Scientist: The target is a PaaI family thioesterase from Actinomycetota, possibly just one domain.

Target sequence: MTFWENFLDDAVAGVGTPPPMVTALRLPRIAGWEPGRVWGDWELDKDMFHAGGSVFGGYLAALADSFTGLAMSSVLTDEEFFTTSDLRVAYFRPVTTDLHIVAEVLNRGRRQAHVEATFVDDRDKVACKATATQVILPMSEAQGGSNGEKA

Starting minibinder, 92 residues: DEREELEREFREAKDSYLRLSKLREKIIESYRRNKKKADGEEEEAAEYSAKWFLDQVERAKEKAIERMRAAAKEMKGNGDDVAESEVEKLVR

Co-folded model of the target and the binder:
Amino acid sequence: MTFWENFLDDAVAGVGTPPPMVTALRLPRIAGWEPGRVWGDWELDKDMFHAGGSVFGGYLAALADSFTGLAMSSVLTDEEFFTTSDLRVAYFRPVTTDLHIVAEVLNRGRRQAHVEATFVDDRDKVACKATATQVILPMSEAQGGSNGEKA
Amino acid sequence: DEREELEREFREAKDSYLRLSKLREKIIESYRRNKKKADGEEEEAAEYSAKWFLDQVERAKEKAIERMRAAAKEMKGNGDDVAESEVEKLVR
Repeated sequence: MTFWENFLDDAVAGVGTPPPMVTALRLPRIAGWEPGRVWGDWELDKDMFHAGGSVFGGYLAALADSFTGLAMSSVLTDEEFFTTSDLRVAYFRPVTTDLHIVAEVLNRGRRQAHVEATFVDDRDKVACKATATQVILPMSEAQGGSNGEKA
Repeated sequence: DEREELEREFREAKDSYLRLSKLREKIIESYRRNKKKADGEEEEAAEYSAKWFLDQVERAKEKAIERMRAAAKEMKGNGDDVAESEVEKLVR
């Protein structure tokens, strides 16, 4: 098993030392993973509502950033690390229910990958979709935090 | 057959342990290089990242050791003591 595979298994089991933002943002455990794909469920947390009575779009973006990063991890070797250069979220519907979230690697080249996350509400409707562009780096170039070489 | 499966399981766990040990050394080397170049905030970020990655590597190495020991225990029950001795030498 690779480093990343062990990390993803720990994430499913809810063990280990997750990055601090997981606790701070109340991010859910993933329910499962396979190479190129992760999925999980987010229980509705009304603390994340904006004044309009639906989940704050910035929180949905945080969920998307988390799930796309975990999906990216599923296709890395021990010698690889990544940073996210771009995250776009399209909001189709207000979110007022539990969500099922699936993130998939759409394409992985040598230096760059494209990952998509889809959020489905409890009525089986797509509430939002996100895409991430992720830069693949050698692990030897990993620097303090996820945005090491970014300005 | 069962013997071939145990030998494969042991080899895979050993290979994982050795790879993770090399990864640990690479992370430490990368940290030392970056620390020499870094100023205050960059040094703190590099130290945080190295600590987090090293903690995860140690967790993964412990799992590999557990897998090696489990396979070696089964092999000892089948009359083969070599794998158990190999594990203990490897992880010291």

Where is the site?

Colleague: It spans the target's N-terminal helix around F3, loop residues 15 to 19, D78, F81 and the loop from M139 onward. Binder helices 1 and 2 face it. All structures and binding effects here are predictions, not measurements.

Scientist: With the starting design as the reference, is the predicted effect of A46R+S49Q on affinity positive, negative or null?

Colleague: Negative. On helix 2, Q49 gains packing against target A142, but R46 loses alanine's faint contact with target G144. Binder Q56 also loses its hydrogen bond to the target's T17 backbone, which may outweigh the gain.

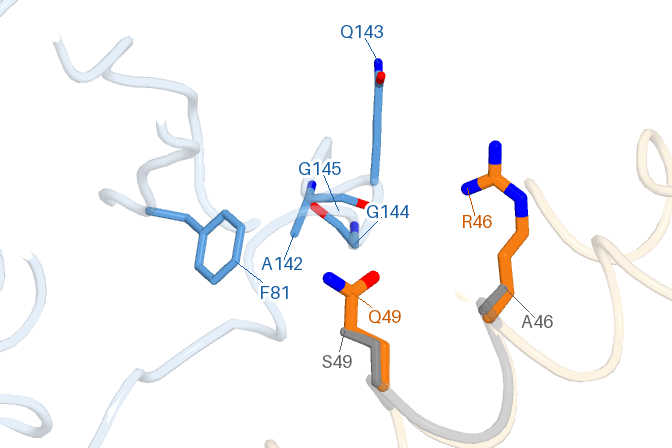
S49Q and A46R near target A142, Q143 and G144, with old side chains gray, new ones orange and target residues blue. Throughout, dashed lines are the polar contacts of just the one model drawn; the text follows the consensus of the predictions, so the two can differ.

Scientist: Does N34G+K63L cost us any predicted binding?

Colleague: Yes, binding is lost, and the complex cannot be placed reliably. N34, on helix 1, packed against target Q143. K63, on helix 2, bonded to the target's N6 backbone and paired with its D10. Leucine's side chain can do neither, though glycine may share the blame.

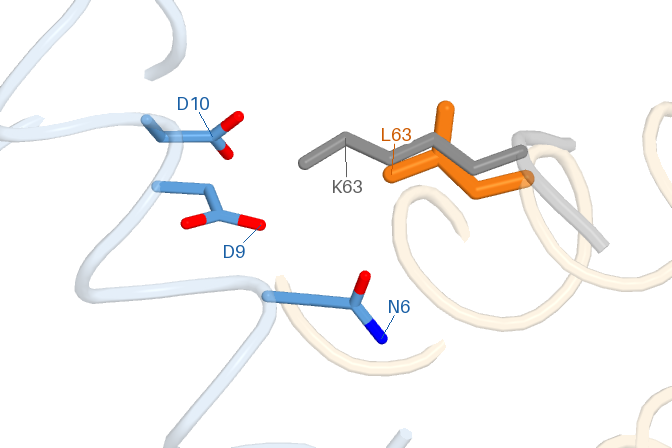
K63L beside target N6, D9 and D10.

Scientist: Is the N34Y+F53V mutant a poorer predicted binder than the reference?

Colleague: Yes, far poorer, with no trustworthy binding mode. F53, on helix 2, lay against target F3, W4, F81 and M139. Valine is probably too small for that hydrophobic patch, but tyrosine's effect at 34 cannot be separated out.

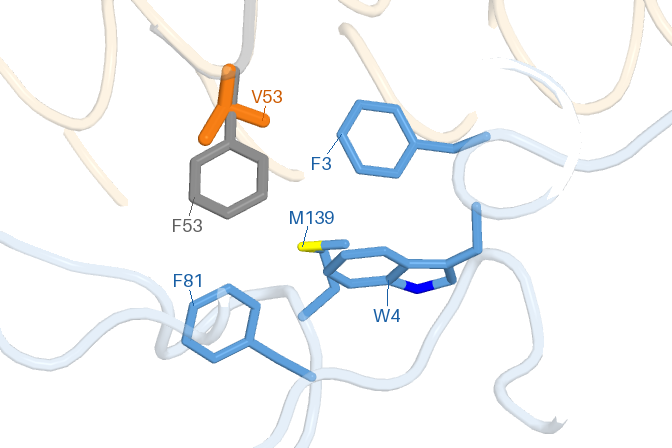
F53V with target F3, W4, F81 and M139.

Scientist: Is binding predicted to be better with R33L+N34Q?

Colleague: No, about the same. On helix 1, L33 drops arginine's marginal contact with target S140, and Q34 rests on target G144 instead of Q143. Binder K63 loses its backbone hydrogen bond, apparently at little net cost.

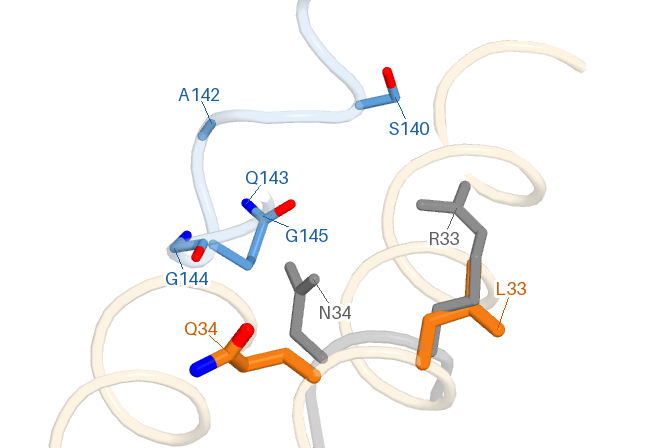
N34Q and R33L near target S140, Q143 and G144.

Scientist: What is the predicted effect of K26G+S30H?

Colleague: Negative. On helix 1, S30 packed against target S140 and bonded to its backbone, whereas the bulkier histidine only grazes target A142. Glycine removes a faint contact with target E79 and may loosen the helix. The binder shifts, its L23 leaving target D78 and its K63 losing the backbone bond.

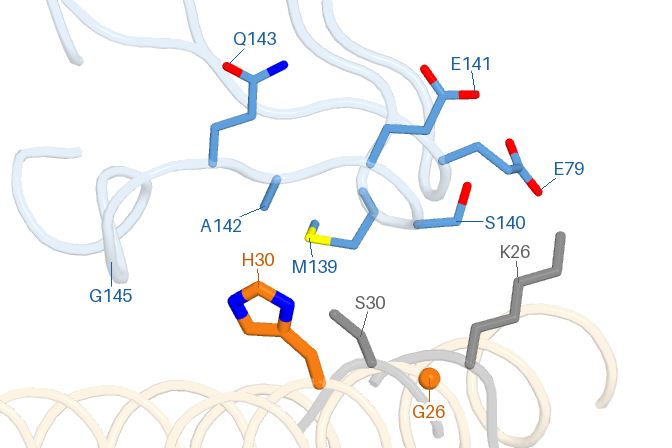
S30H and K26G near target E79, S140 and A142.

Scientist: Does R19Y+K63Q+R67Q cost us anything?

Colleague: Yes, much predicted binding is lost, and the placement becomes uncertain. R19, on helix 1, paired with target D78, and K63 with target D10, while R67 only brushed target M1. Neutral replacements cannot form salt bridges, a plausible explanation.

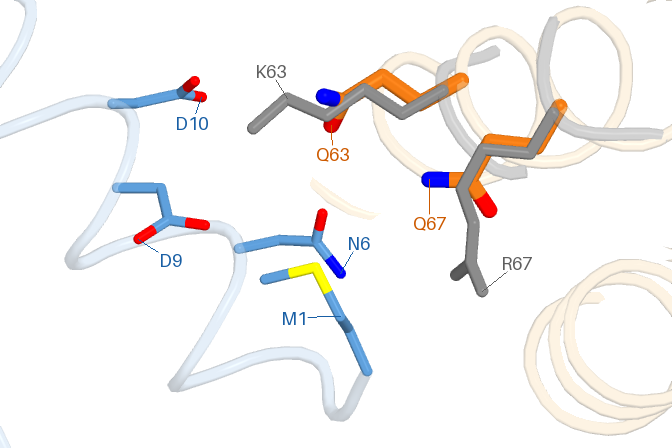
K63Q and R67Q, overlaid on the reference pose, near target M1, N6 and D10.

Scientist: Is N34H+A60L a poorer binder?

Colleague: Yes, far poorer in prediction, without a dependable pose. A60, on helix 2, sat against target N6, where leucine may not fit. Histidine replacing the asparagine that touched target Q143 could also matter.

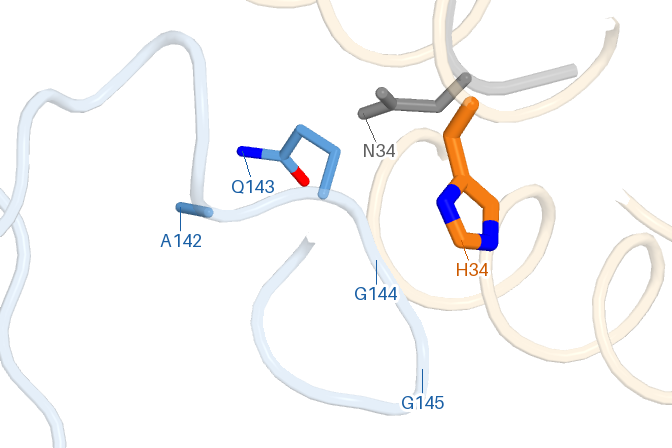
N34H near target A142, Q143 and G144.

Scientist: Is binding better with D55E+Q56N?

Colleague: Yes, it is predicted to be better, and this becomes the reference. On helix 2, the longer E55 just reaches target T17, which aspartate did not. N56 keeps glutamine's packing on target F3 and its bond to the target's T17 backbone. Binder W52 now also meets target F3, perhaps because the shorter amide leaves room.

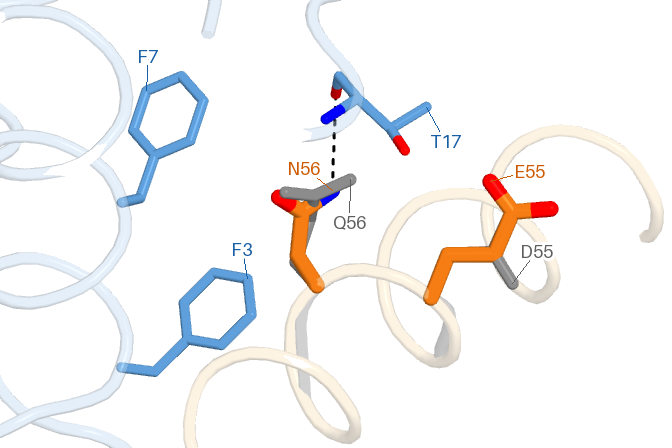
Q56N and D55E with target F3, F7 and T17.

Scientist: Is the effect of E4A+N34K+Y48L positive, negative or null?

Colleague: Positive in prediction, so the reference takes all three. Position 4, on helix 1, makes no lasting contact either way. K34 trades packing on target Q143 for light contacts along target residues 142 to 145, and L48, on helix 2, gives up tyrosine's packing on target P20. Binder R19 gains a bond to the target's M1 backbone, while binder S30 loses contacts with target S140 and Q143. This mixed picture does not explain the gain.

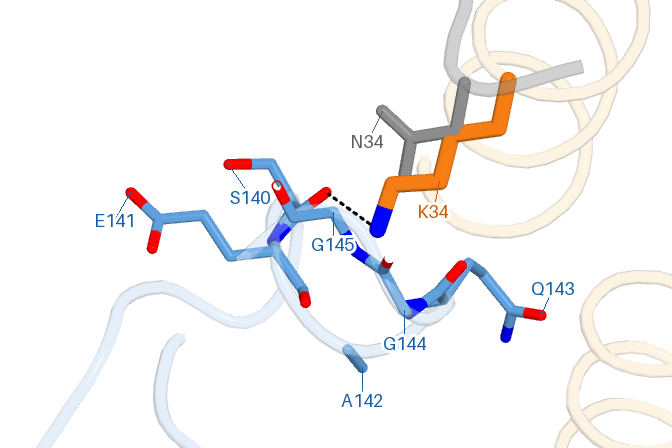
N34K along the target loop from S140 to G145.

Scientist: Does L20Y+K34L cost any binding?

Colleague: No, predicted binding holds, and the reference stays. On helix 1, Y20 keeps leucine's contact with target F3, adds packing on target T2, and bonds to the target's N6 and M1 backbone. L34 settles against target Q143. Extra contacts need not bring a net gain.

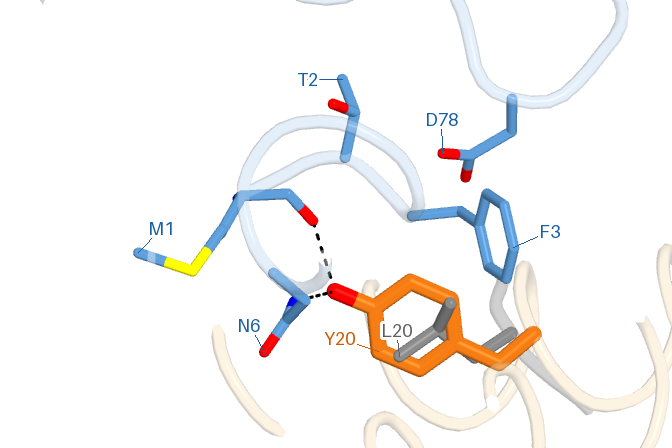
L20Y with target M1, T2, F3 and N6.

Scientist: Is S16Y+R19Q+A46V a poorer binder?

Colleague: Yes, it is predicted to be far poorer. On helix 1, Y16 swaps serine's bond to the target's M1 backbone for one to T2, packing on both. Q19 loses the bond to target M1 and the salt bridge with target D78. V46 only skims target G144, and binder K63 loses its backbone bond. The missing charge at 19 is a likely contributor.

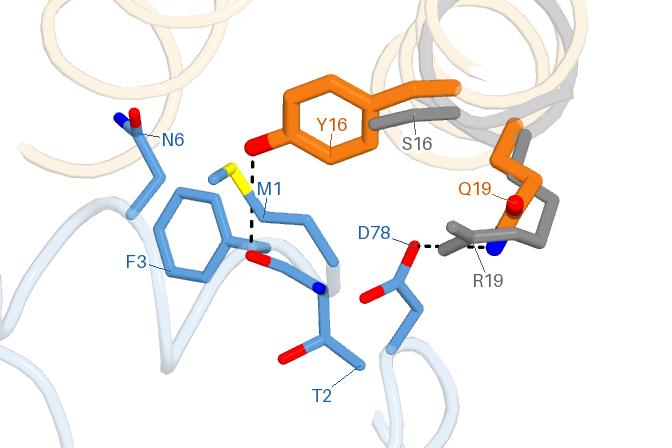
S16Y and R19Q near target M1, T2 and D78.

Scientist: Is binding better with K26R+K34H+F53S?

Colleague: No, the prediction is far worse, with no reliable pose. In the reference, K26 pairs with target E79, K34 brushes the target loop, and F53 covers target F3, M139 and A142. Arginine keeps the charge, so I suspect the small, polar serine facing a hydrophobic surface, without ruling out histidine.

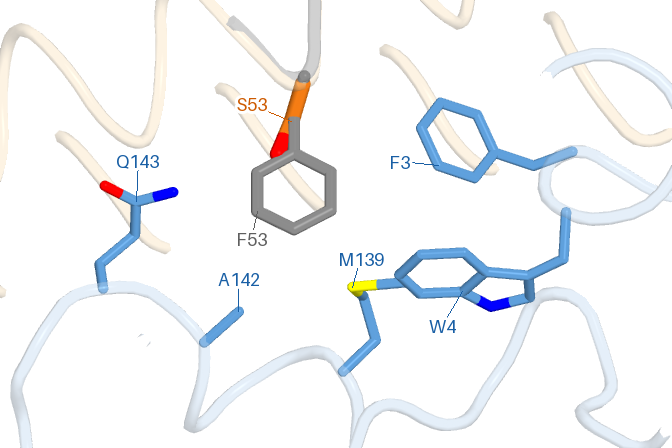
F53S, overlaid on the reference pose, near target F3, M139 and A142.

Scientist: What is the predicted effect of S49N+F53V+R59I?

Colleague: Strongly negative, and the binding mode is uncertain. S49 only lightly touched target A142 and Q143, but R59, also on helix 2, paired with target D10 and packed on target G16. Isoleucine removes that charge while valine removes the ring at 53, and either could account for the loss.

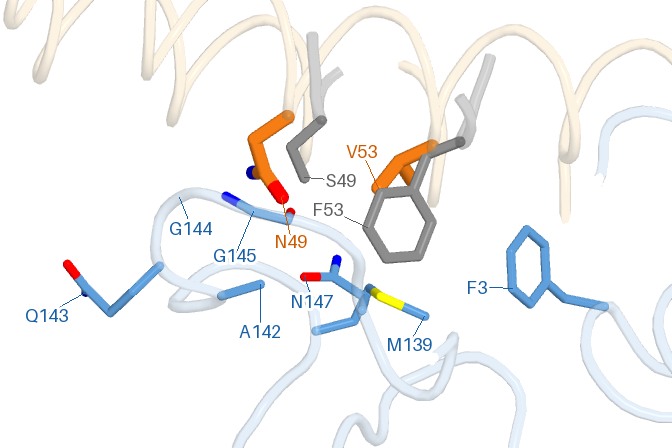
F53V and S49N near target F3, M139, A142 and Q143.

Scientist: Does K26T+A46L cost us anything?

Colleague: No, it gains predicted binding and becomes the reference. T26 exchanges the salt bridge with target E79 for packing on target M139 and S140, and binder R33 now bonds to the target's S140 backbone. L46 loses alanine's slight contact with target Q143. A closer fit to the loop may explain the gain, though neither edit appears alone.

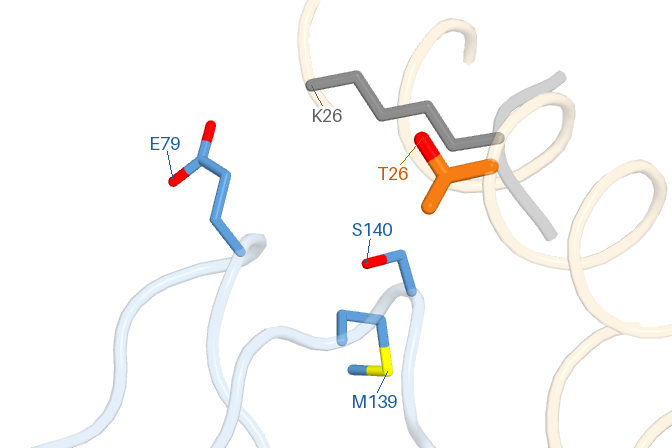
K26T with target E79, M139 and S140.

Scientist: Is E2R+D39G a poorer binder?

Colleague: No, an equivalent one in prediction, so the reference stays. Position 2, on helix 1, and position 39, in a binder loop, have no persistent target contact before or after, which fits the outcome.

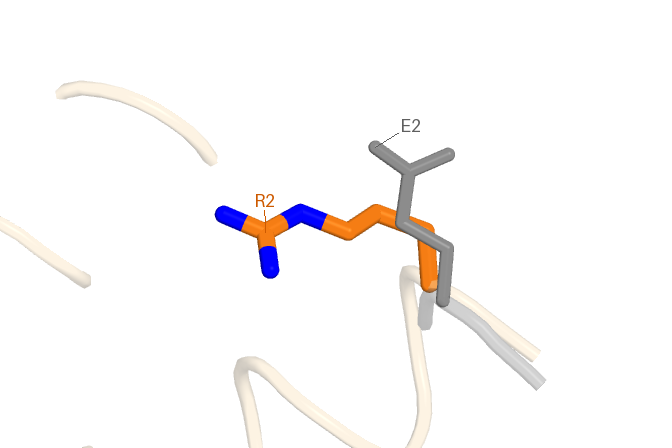
E2R, with no target residue close enough to be drawn.

Scientist: Which design is best overall?

Colleague: The one carrying E4A+K26T+N34K+A46L+Y48L+D55E+Q56N. It is predicted to bind far better than the start, with a confidently modelled interface.

Final sequence: DERAELEREFREAKDSYLRLSKLRETIIESYRRKKKKADGEEEEALELSAKWFLENVERAKEKAIERMRAAAKEMKGNGDDVAESEVEKLVR

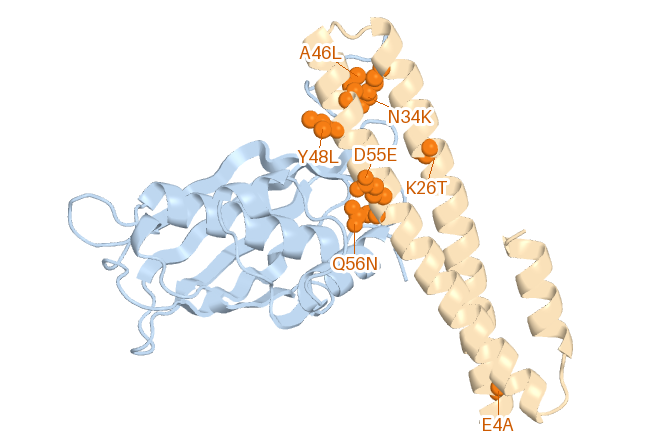
The whole final complex, target pale blue and binder pale orange, with side chains that differ from the start as orange spheres.

Scientist: So what does this target want from a binder?

Colleague: The predictions favor a hydrophobic center around target F3, supplied by binder L20, L23, V57 and the aromatic W52 and F53. Around it, they favor positive side chains: binder R19 for target D78, and binder R59 and K63 for target D10.

Polar side chains suit the target's exposed backbone, with binder S16 bonding to M1, N56 to T17, S30 and R33 to S140, and K34 to E141 and A142. Binder T26 packs against target M139, and E55 bonds to target T17.

The predictions argue against shrinking binder position 53, neutralizing 19, 59 or 63, or adding bulk at 30 or 60. Those edits all came with others, so each warning remains an inference.